# Designing a minibinder against FliT

Our target was the flagellar biosynthesis protein FliT from an unclassified Erwinia: MKLAPSLQQNYQHLLQLSQTMLRLANQGDWDTLVTEEAEYAATVKRIEAVTVVTPLTPVALQQLRPLLRHLLDNEIEIRRLVKRRQDELGQLMNNNTQQKNVLKAYGNMAGNVLMHPTASR

We began with this minibinder: MEEEDEEAYEELEEMLEEAEELREEDGEDDEELEFLIEAIKTLMKFYEMFESFRKVLKFWAGEEEEE

Here is the predicted structure of the unmutated complex.
Amino acid sequence: MKLAPSLQQNYQHLLQLSQTMLRLANQGDWDTLVTEEAEYAATVKRIEAVTVVTPLTPVALQQLRPLLRHLLDNEIEIRRLVKRRQDELGQLMNNNTQQKNVLKAYGNMAGNVLMHPTASR
Amino acid sequence: MEEEDEEAYEELEEMLEEAEELREEDGEDDEELEFLIEAIKTLMKFYEMFESFRKVLKFWAGEEEEE
Repeated sequence: MKLAPSLQQNYQHLLQLSQTMLRLANQGDWDTLVTEEAEYAATVKRIEAVTVVTPLTPVALQQLRPLLRHLLDNEIEIRRLVKRRQDELGQLMNNNTQQKNVLKAYGNMAGNVLMHPTASR
Repeated sequence: MEEEDEEAYEELEEMLEEAEELREEDGEDDEELEFLIEAIKTLMKFYEMFESFRKVLKFWAGEEEEE
């Protein structure tokens, strides 16, 4: 038995979003990626709701296997890019903290001068 | 959530808490800090999304977590 047309459309939509998100992550367009993430999450919820009511048959699962593999491969790559971005943010965070600590030390030595850590340095 | 993802998510939570404390201490508009906070929140959403997708895969494959 084939997938219901609306469910098939939701899975194809999920793949399209996955591929778009991978492209955006590679480009570093995180702002646009957040917008696509919301639709991805909504699509996952729609698929989950339907699948709870009407579980996939073995034939439907066999039909979906290549698409699910593609989604998994895309998620693995997106996760790698997210981790790399996380490491970059960690470096930026350390830099910001160091600027604040320098300003505190300078302020103590120079009296009560307080400066914005990123604007004046 | 897999152990590696869980550790990464916890690290993001710690980074977010630290960034928000810095924002409160500065008491000023800091565009770089606001960027960091929003970027951290964005990455946390992606880890949450990964967990949701894994649940769908496990349900599809019949590899259920113990209830």

Every structure and binding outcome here was a computed prediction, untested by experiment.

## Along the binder's two helices

Round 1 introduced Leu33Met/Val56Ser into the second helix, where Leu33 had grazed the target's Asn96 and Val56 had rested against its Glu48. This sequence was predicted to bind with unchanged tightness. Met33 still grazed Asn96, while Ser56 hydrogen-bonded to Glu48, perhaps an even trade.

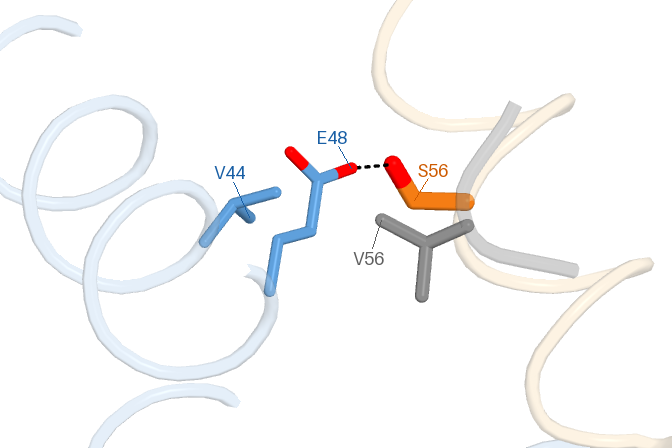
Val56Ser beside target Val44 and Glu48, with the old side chain gray, the new one orange and target residues blue. These views use one predicted model apiece and draw its polar contacts as dashes; the text follows the consensus of the predictions, so the two can differ.

Round 2 brought Ala19Thr/Glu28Leu. First-helix Ala19 had brushed the target's Met93, and Glu28, in the loop, had no regular partner. Carrying these mutations, the binder was unchanged in predicted binding. Neither replacement gained a contact, which probably explained it.

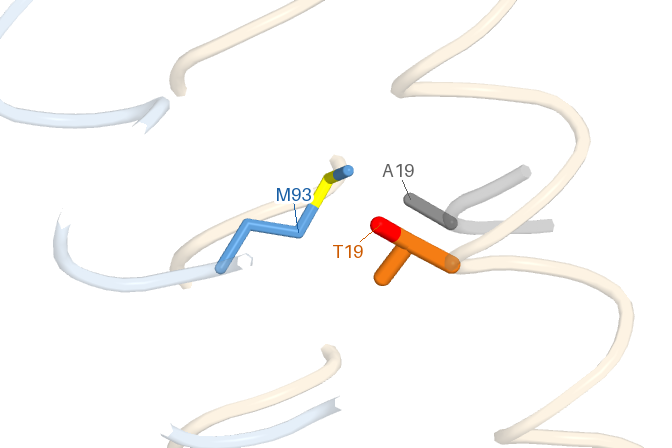
Ala19Thr beside target Met93.

Round 3 tried Ala39Gly/Lys45Ala, second-helix positions that had respectively leaned on the target's Leu89 and skimmed its Val34 and Glu37. The predicted effect on binding: essentially none. Gly39 hardly reached Leu89, but new contacts elsewhere, including a salt bridge from binder Glu63 to target Arg69, may have compensated.

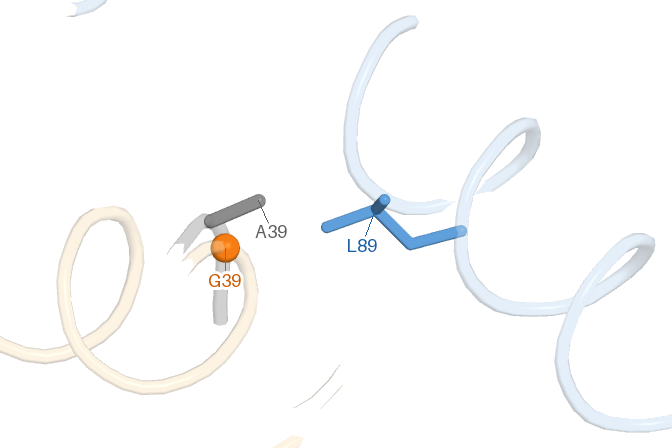
Ala39Gly beside target Leu89.

In round 4 came Leu36Ile/Leu43Tyr, also in the second helix. Leu36 had nestled against the target's Leu89, Leu92 and Met93, and Leu43 against its Arg85, Gln86 and Leu89. This sequence was predicted to bind more loosely. Ile36 kept only Met93, and Tyr43 exchanged Gln86 for target Trp30. Leucine's shape apparently fitted better at one or both sites.

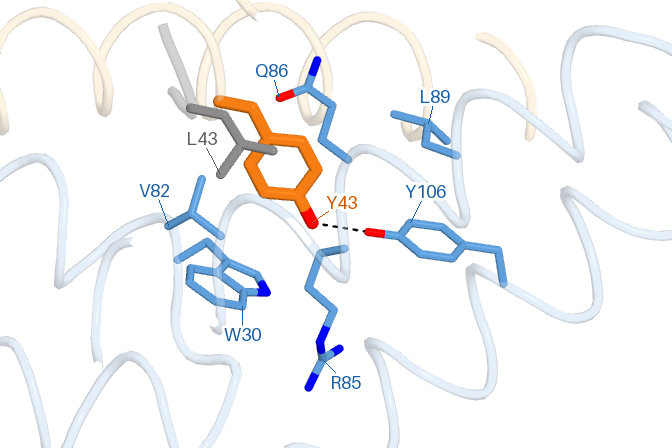
Leu43Tyr among target Trp30, Arg85, Gln86 and Leu89.

Round 5 paired Val56Glu/Trp60Met. Val56 had met the target's Glu48, and Trp60 its Leu61 and Leu68. The resulting binder roughly matched the working design, still our starting sequence, in predicted binding. The pose shifted, Glu56 sat near the similarly charged Glu48, and Met60 retained only Leu68. Those contacts did not explain the tolerance.

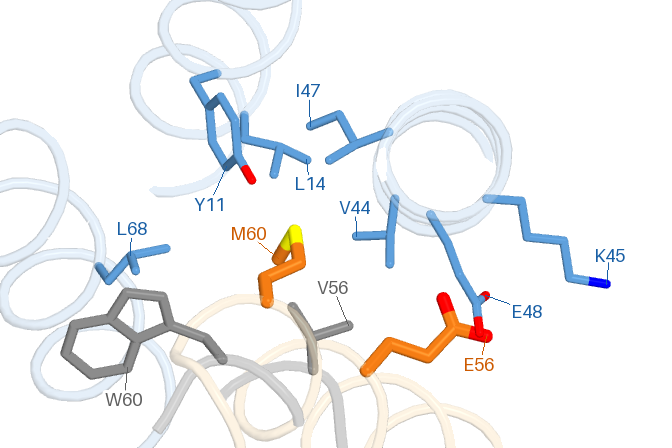
Val56Glu/Trp60Met with target Leu14, Val44, Glu48 and Leu68.

Round 6 made Leu12His/Leu36Tyr. First-helix Leu12 had lain against the target's Gln86, and Leu36 against its Leu89, Leu92 and Met93. The predicted effect: strongly unfavorable. The binder could not be placed reliably, so we had no new contacts to read. Tyrosine might have crowded that hydrophobic patch, though histidine could equally have been responsible.

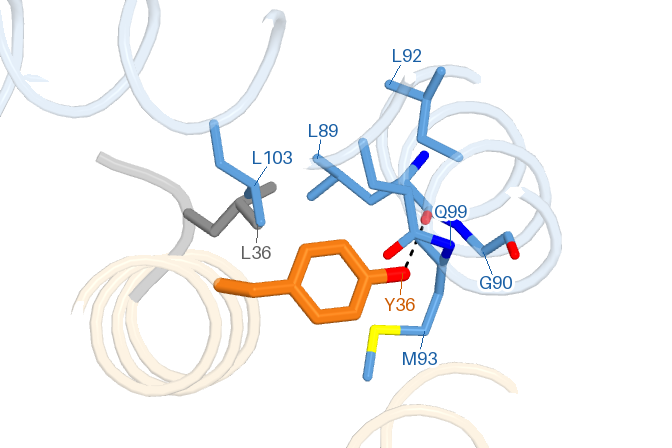
Leu36Tyr with target Leu89, Leu92 and Met93.

Round 7 combined Leu22Asp/Leu43Trp. First-helix Leu22 had touched the target's Lys100, and Leu43 its Arg85, Gln86 and Leu89. This sequence was expected to bind more loosely. Its placement was again uncertain. Excess bulk at position 43 would fit round 4 too, but neither round isolated that change.

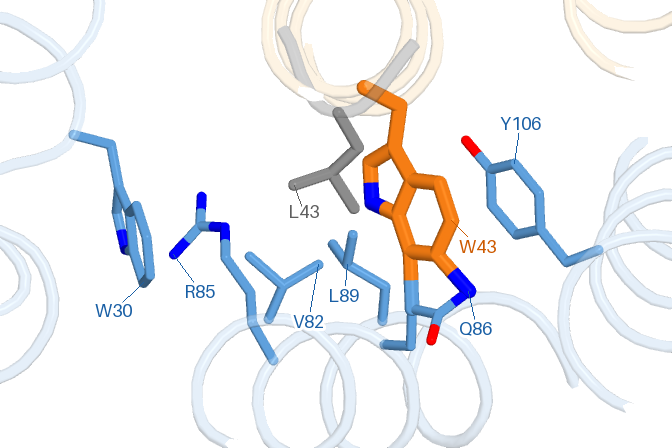
Leu43Trp with target Trp30, Arg85, Gln86 and Leu89.

Round 8 tested Asp30Gln/Val56Gly. The loop's Asp30 had grazed target Asn96, while Val56 had rested on target Glu48. Carrying both, the binder held level in modelled binding. The pose shifted and neither new residue kept a partner, although binder Trp60 gained target Ile47. The original contacts seemed dispensable.

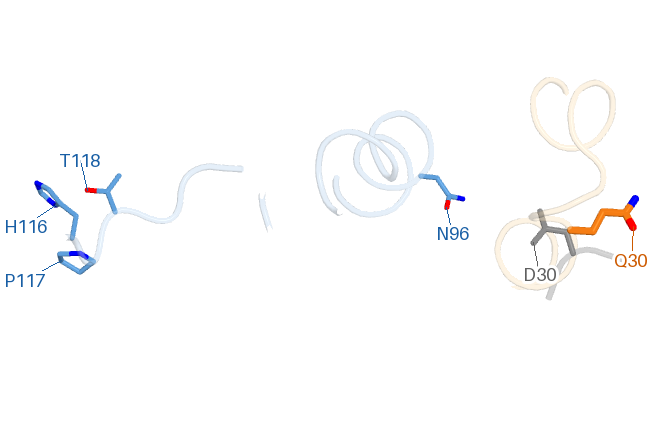
Asp30Gln with target Asn96, His116, Pro117 and Thr118.

## Facing the target from Trp30 to Val44

Round 9 put Glu38Lys/Thr42Gln into the second helix. Glu38 had lacked a lasting partner, and Thr42 had sat against the target's Val34. The prediction for binding: favorable, and this became the working design. In a shifted pose, Lys38 formed a salt bridge with target Asp31, while Gln42 hydrogen-bonded to it and lay against target Trp30 and Val34. A positive charge and a longer hydrogen-bond donor plausibly suited that acidic spot, though we could not divide the credit.

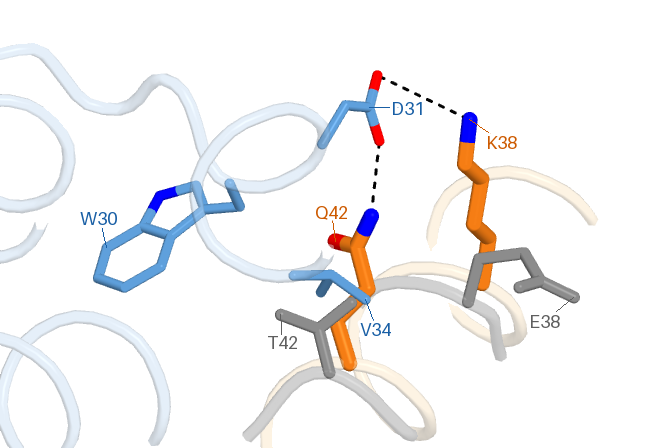
Glu38Lys/Thr42Gln with target Trp30, Asp31 and Val34.

Round 10 made a single mutation, Phe53Tyr, to a second-helix ring that had touched the target's Tyr40 and Val44. This sequence was predicted to bind more tightly and was carried forward. Tyr53 kept both partners, added target Glu37 and Ala41, and hydrogen-bonded to Glu37. Notice the economy here: one hydroxyl probably supplied a polar anchor while the ring preserved the packing.

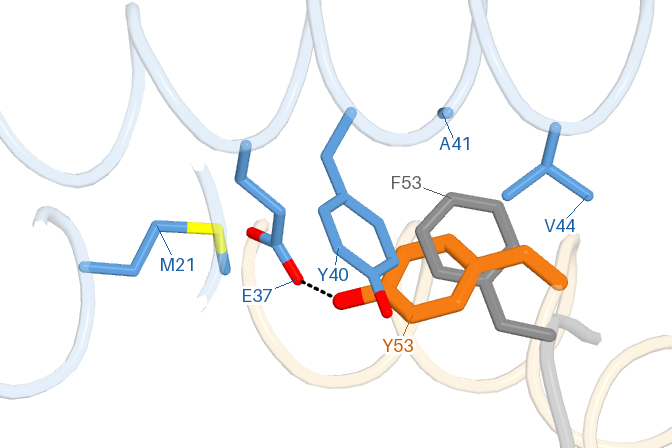
Phe53Tyr among target Glu37, Tyr40, Ala41 and Val44.

## The binder's C-terminal end

Round 11 introduced Glu63Val/Glu64Val near the end of the second helix. Glu63 had formed a salt bridge with the target's Arg69 and touched its Leu72, while Glu64 had no consistent contact. With both valines, the binder improved in predicted binding and became the working design.

Val63 met target Leu61 and Leu68 and made a backbone hydrogen bond with Arg65. Val64 covered target Leu68, Arg69 and Leu72, and binder Trp60 exchanged target Val44 and Ile47 for Leu14, Leu71 and Leu72. Burying this leucine-rich surface was apparently worth more than the salt bridge.

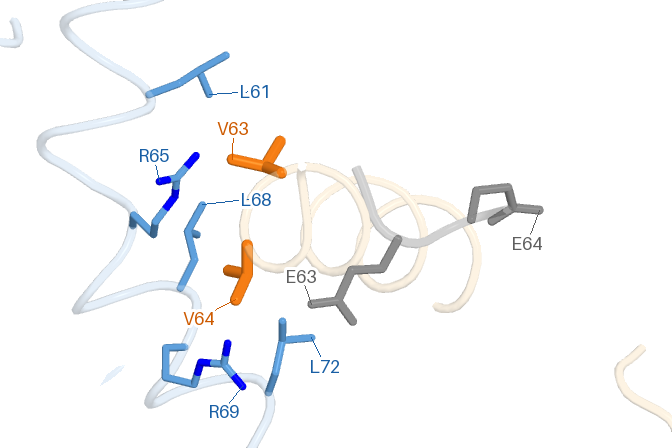
Glu63Val/Glu64Val with target Leu61, Arg65, Leu68, Arg69 and Leu72, the old binder overlaid on the new pose.

Round 12 tried Phe59Arg/Glu66Gly. Phe59 had no stable partner by then, and Glu66, in the tail, had only brushed the target's Arg65. The computed effect on binding: negligible. Arg59 formed a salt bridge with target Glu48, and Gly66 lost touch. Exposed charge pairs often gain little because water competes for them, which may have applied here.

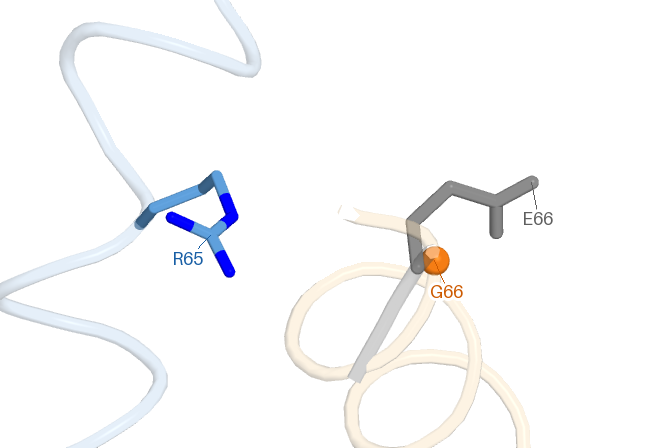
Glu66Gly beside target Arg65.

Round 13 made Trp60Phe alone, where tryptophan had lain among the target's Leu14, Leu68, Leu71 and Leu72. This sequence was predicted to bind far more loosely. Phe60 reached only Leu68, and binder Leu57 also came away from target Glu75. Being aromatic was evidently insufficient, and the larger ring system was probably needed to span those leucines. Methionine had been tolerated in round 5, but alongside another mutation and before Trp60 occupied this arrangement.

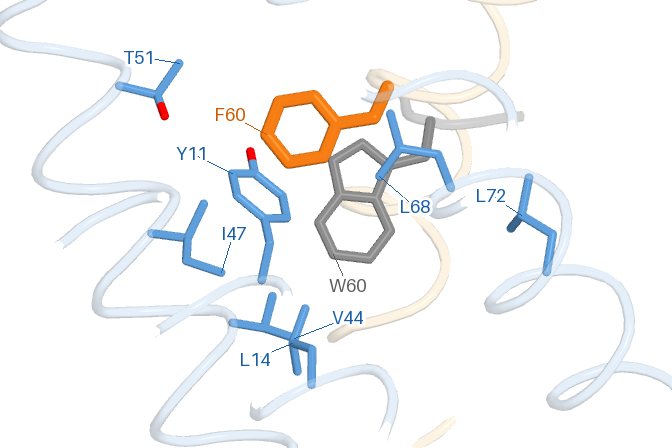
Trp60Phe with target Tyr11, Leu14, Leu68 and Leu72.

## The body of each helix

Round 14 brought Glu18Ala/Ala61Glu. First-helix Glu18 had leaned on the target's Met93, and Ala61 had skimmed its Leu72. Carrying the pair, the binder was about unchanged in predicted binding. Ala18 scarcely reached Met93 while Glu61 settled against Leu72, so a small loss and gain may have cancelled.

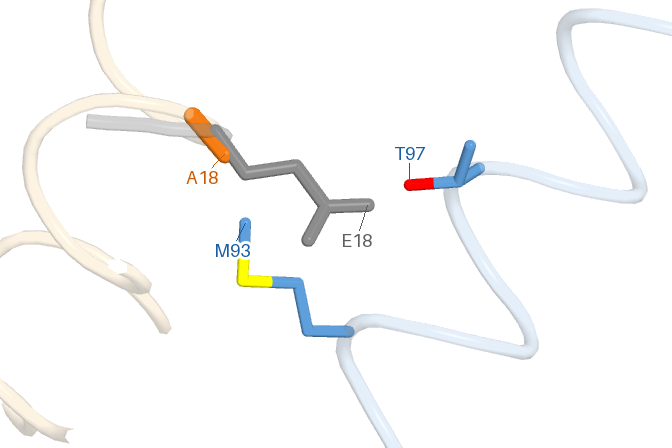
Glu18Ala beside target Met93 and Thr97.

Round 15 tested Leu43Pro/Met49Pro. Leu43 had contacted the target's Trp30, Arg85, Gln86 and Leu89, and Met49 its Glu37, Ala38 and Ala41. The predicted effect: highly unfavorable. Pro43 merely grazed target Val82 and Leu89, and Pro49 only brushed Glu37. Proline lacks the backbone hydrogen that a helix relies on, so distortion probably compounded the lost packing.

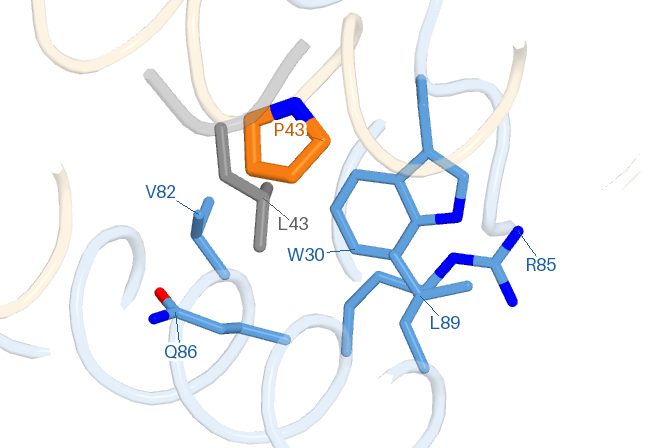
Leu43Pro with target Trp30, Val82, Arg85, Gln86 and Leu89.

Round 16 made Val56Ile, where valine had rested on the target's Val44 and Glu48. This sequence was expected to bind about as tightly as the working design. Ile56 kept the same partners, consistent with a forgiving position.

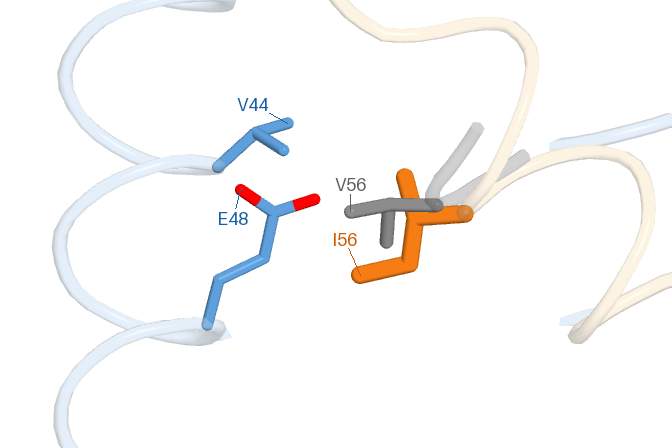
Val56Ile beside target Val44 and Glu48.

Round 17 placed Met15Leu/Glu18Ala in the first helix. Met15 had covered the target's Leu89 and Gly90, and Glu18 its Met93. With these mutations, the binder stayed level in predicted binding. Leu15 touched Gly90 and Met93, perhaps making up for Ala18's faint contact with Met93.

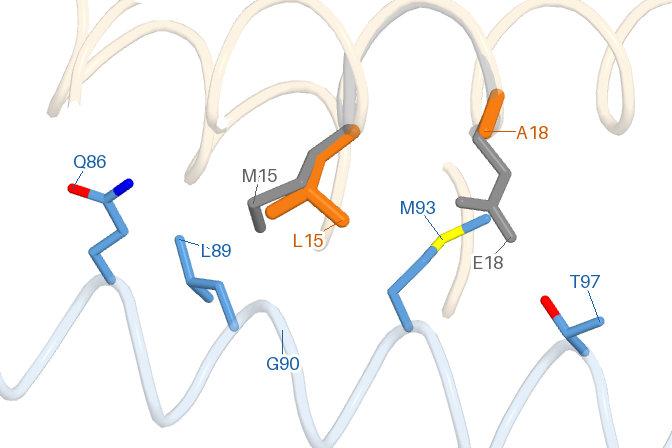
Met15Leu/Glu18Ala with target Leu89, Gly90, Met93 and Thr97.

## The whole interface

The best design came from round 11 and carried Glu38Lys/Thr42Gln/Phe53Tyr/Glu63Val/Glu64Val. Its interface was modelled with confidence, and its predicted binding was far better than at the start.

Its sequence was: MEEEDEEAYEELEEMLEEAEELREEDGEDDEELEFLIKAIKQLMKFYEMFESYRKVLKFWAGVVEEE

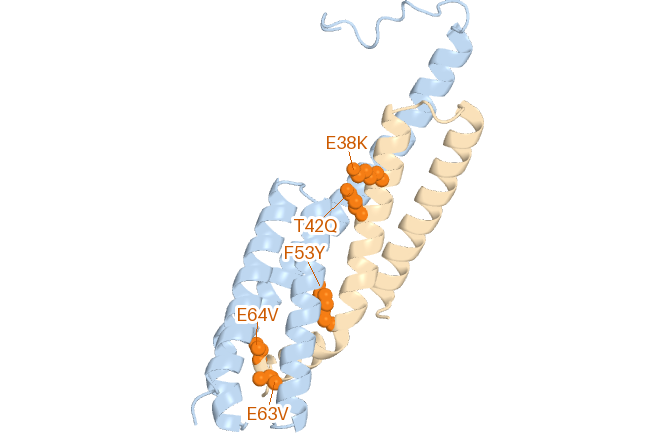
The final complex, with the target pale blue, the binder pale orange and side chains that differ from the start as orange spheres.

So what did FliT want? The predictions favored hydrophobic cover for the target's leucine cluster around Leu68 and Leu72, supplied by a large tryptophan at binder position 60 and valines at 63 and 64. They also favored polar partners for the target's acids: Tyr53 for Glu37, and the Lys38/Gln42 pair for Asp31, although only glutamine's bond persisted in the final model.

Binder Leu36, Leu43 and Met49 appeared worth keeping as nonpolar, helix-friendly side chains, on the evidence of paired mutations. Binder Phe46 and Phe50 also lay against the target but were never varied, while positions 18 and 56 were forgiving. The changes to avoid, by these predictions, were shrinking Trp60 once it spanned the leucines, putting prolines in the middle of the second helix, and probably replacing the leucines at 36 and 43 with bulky aromatics.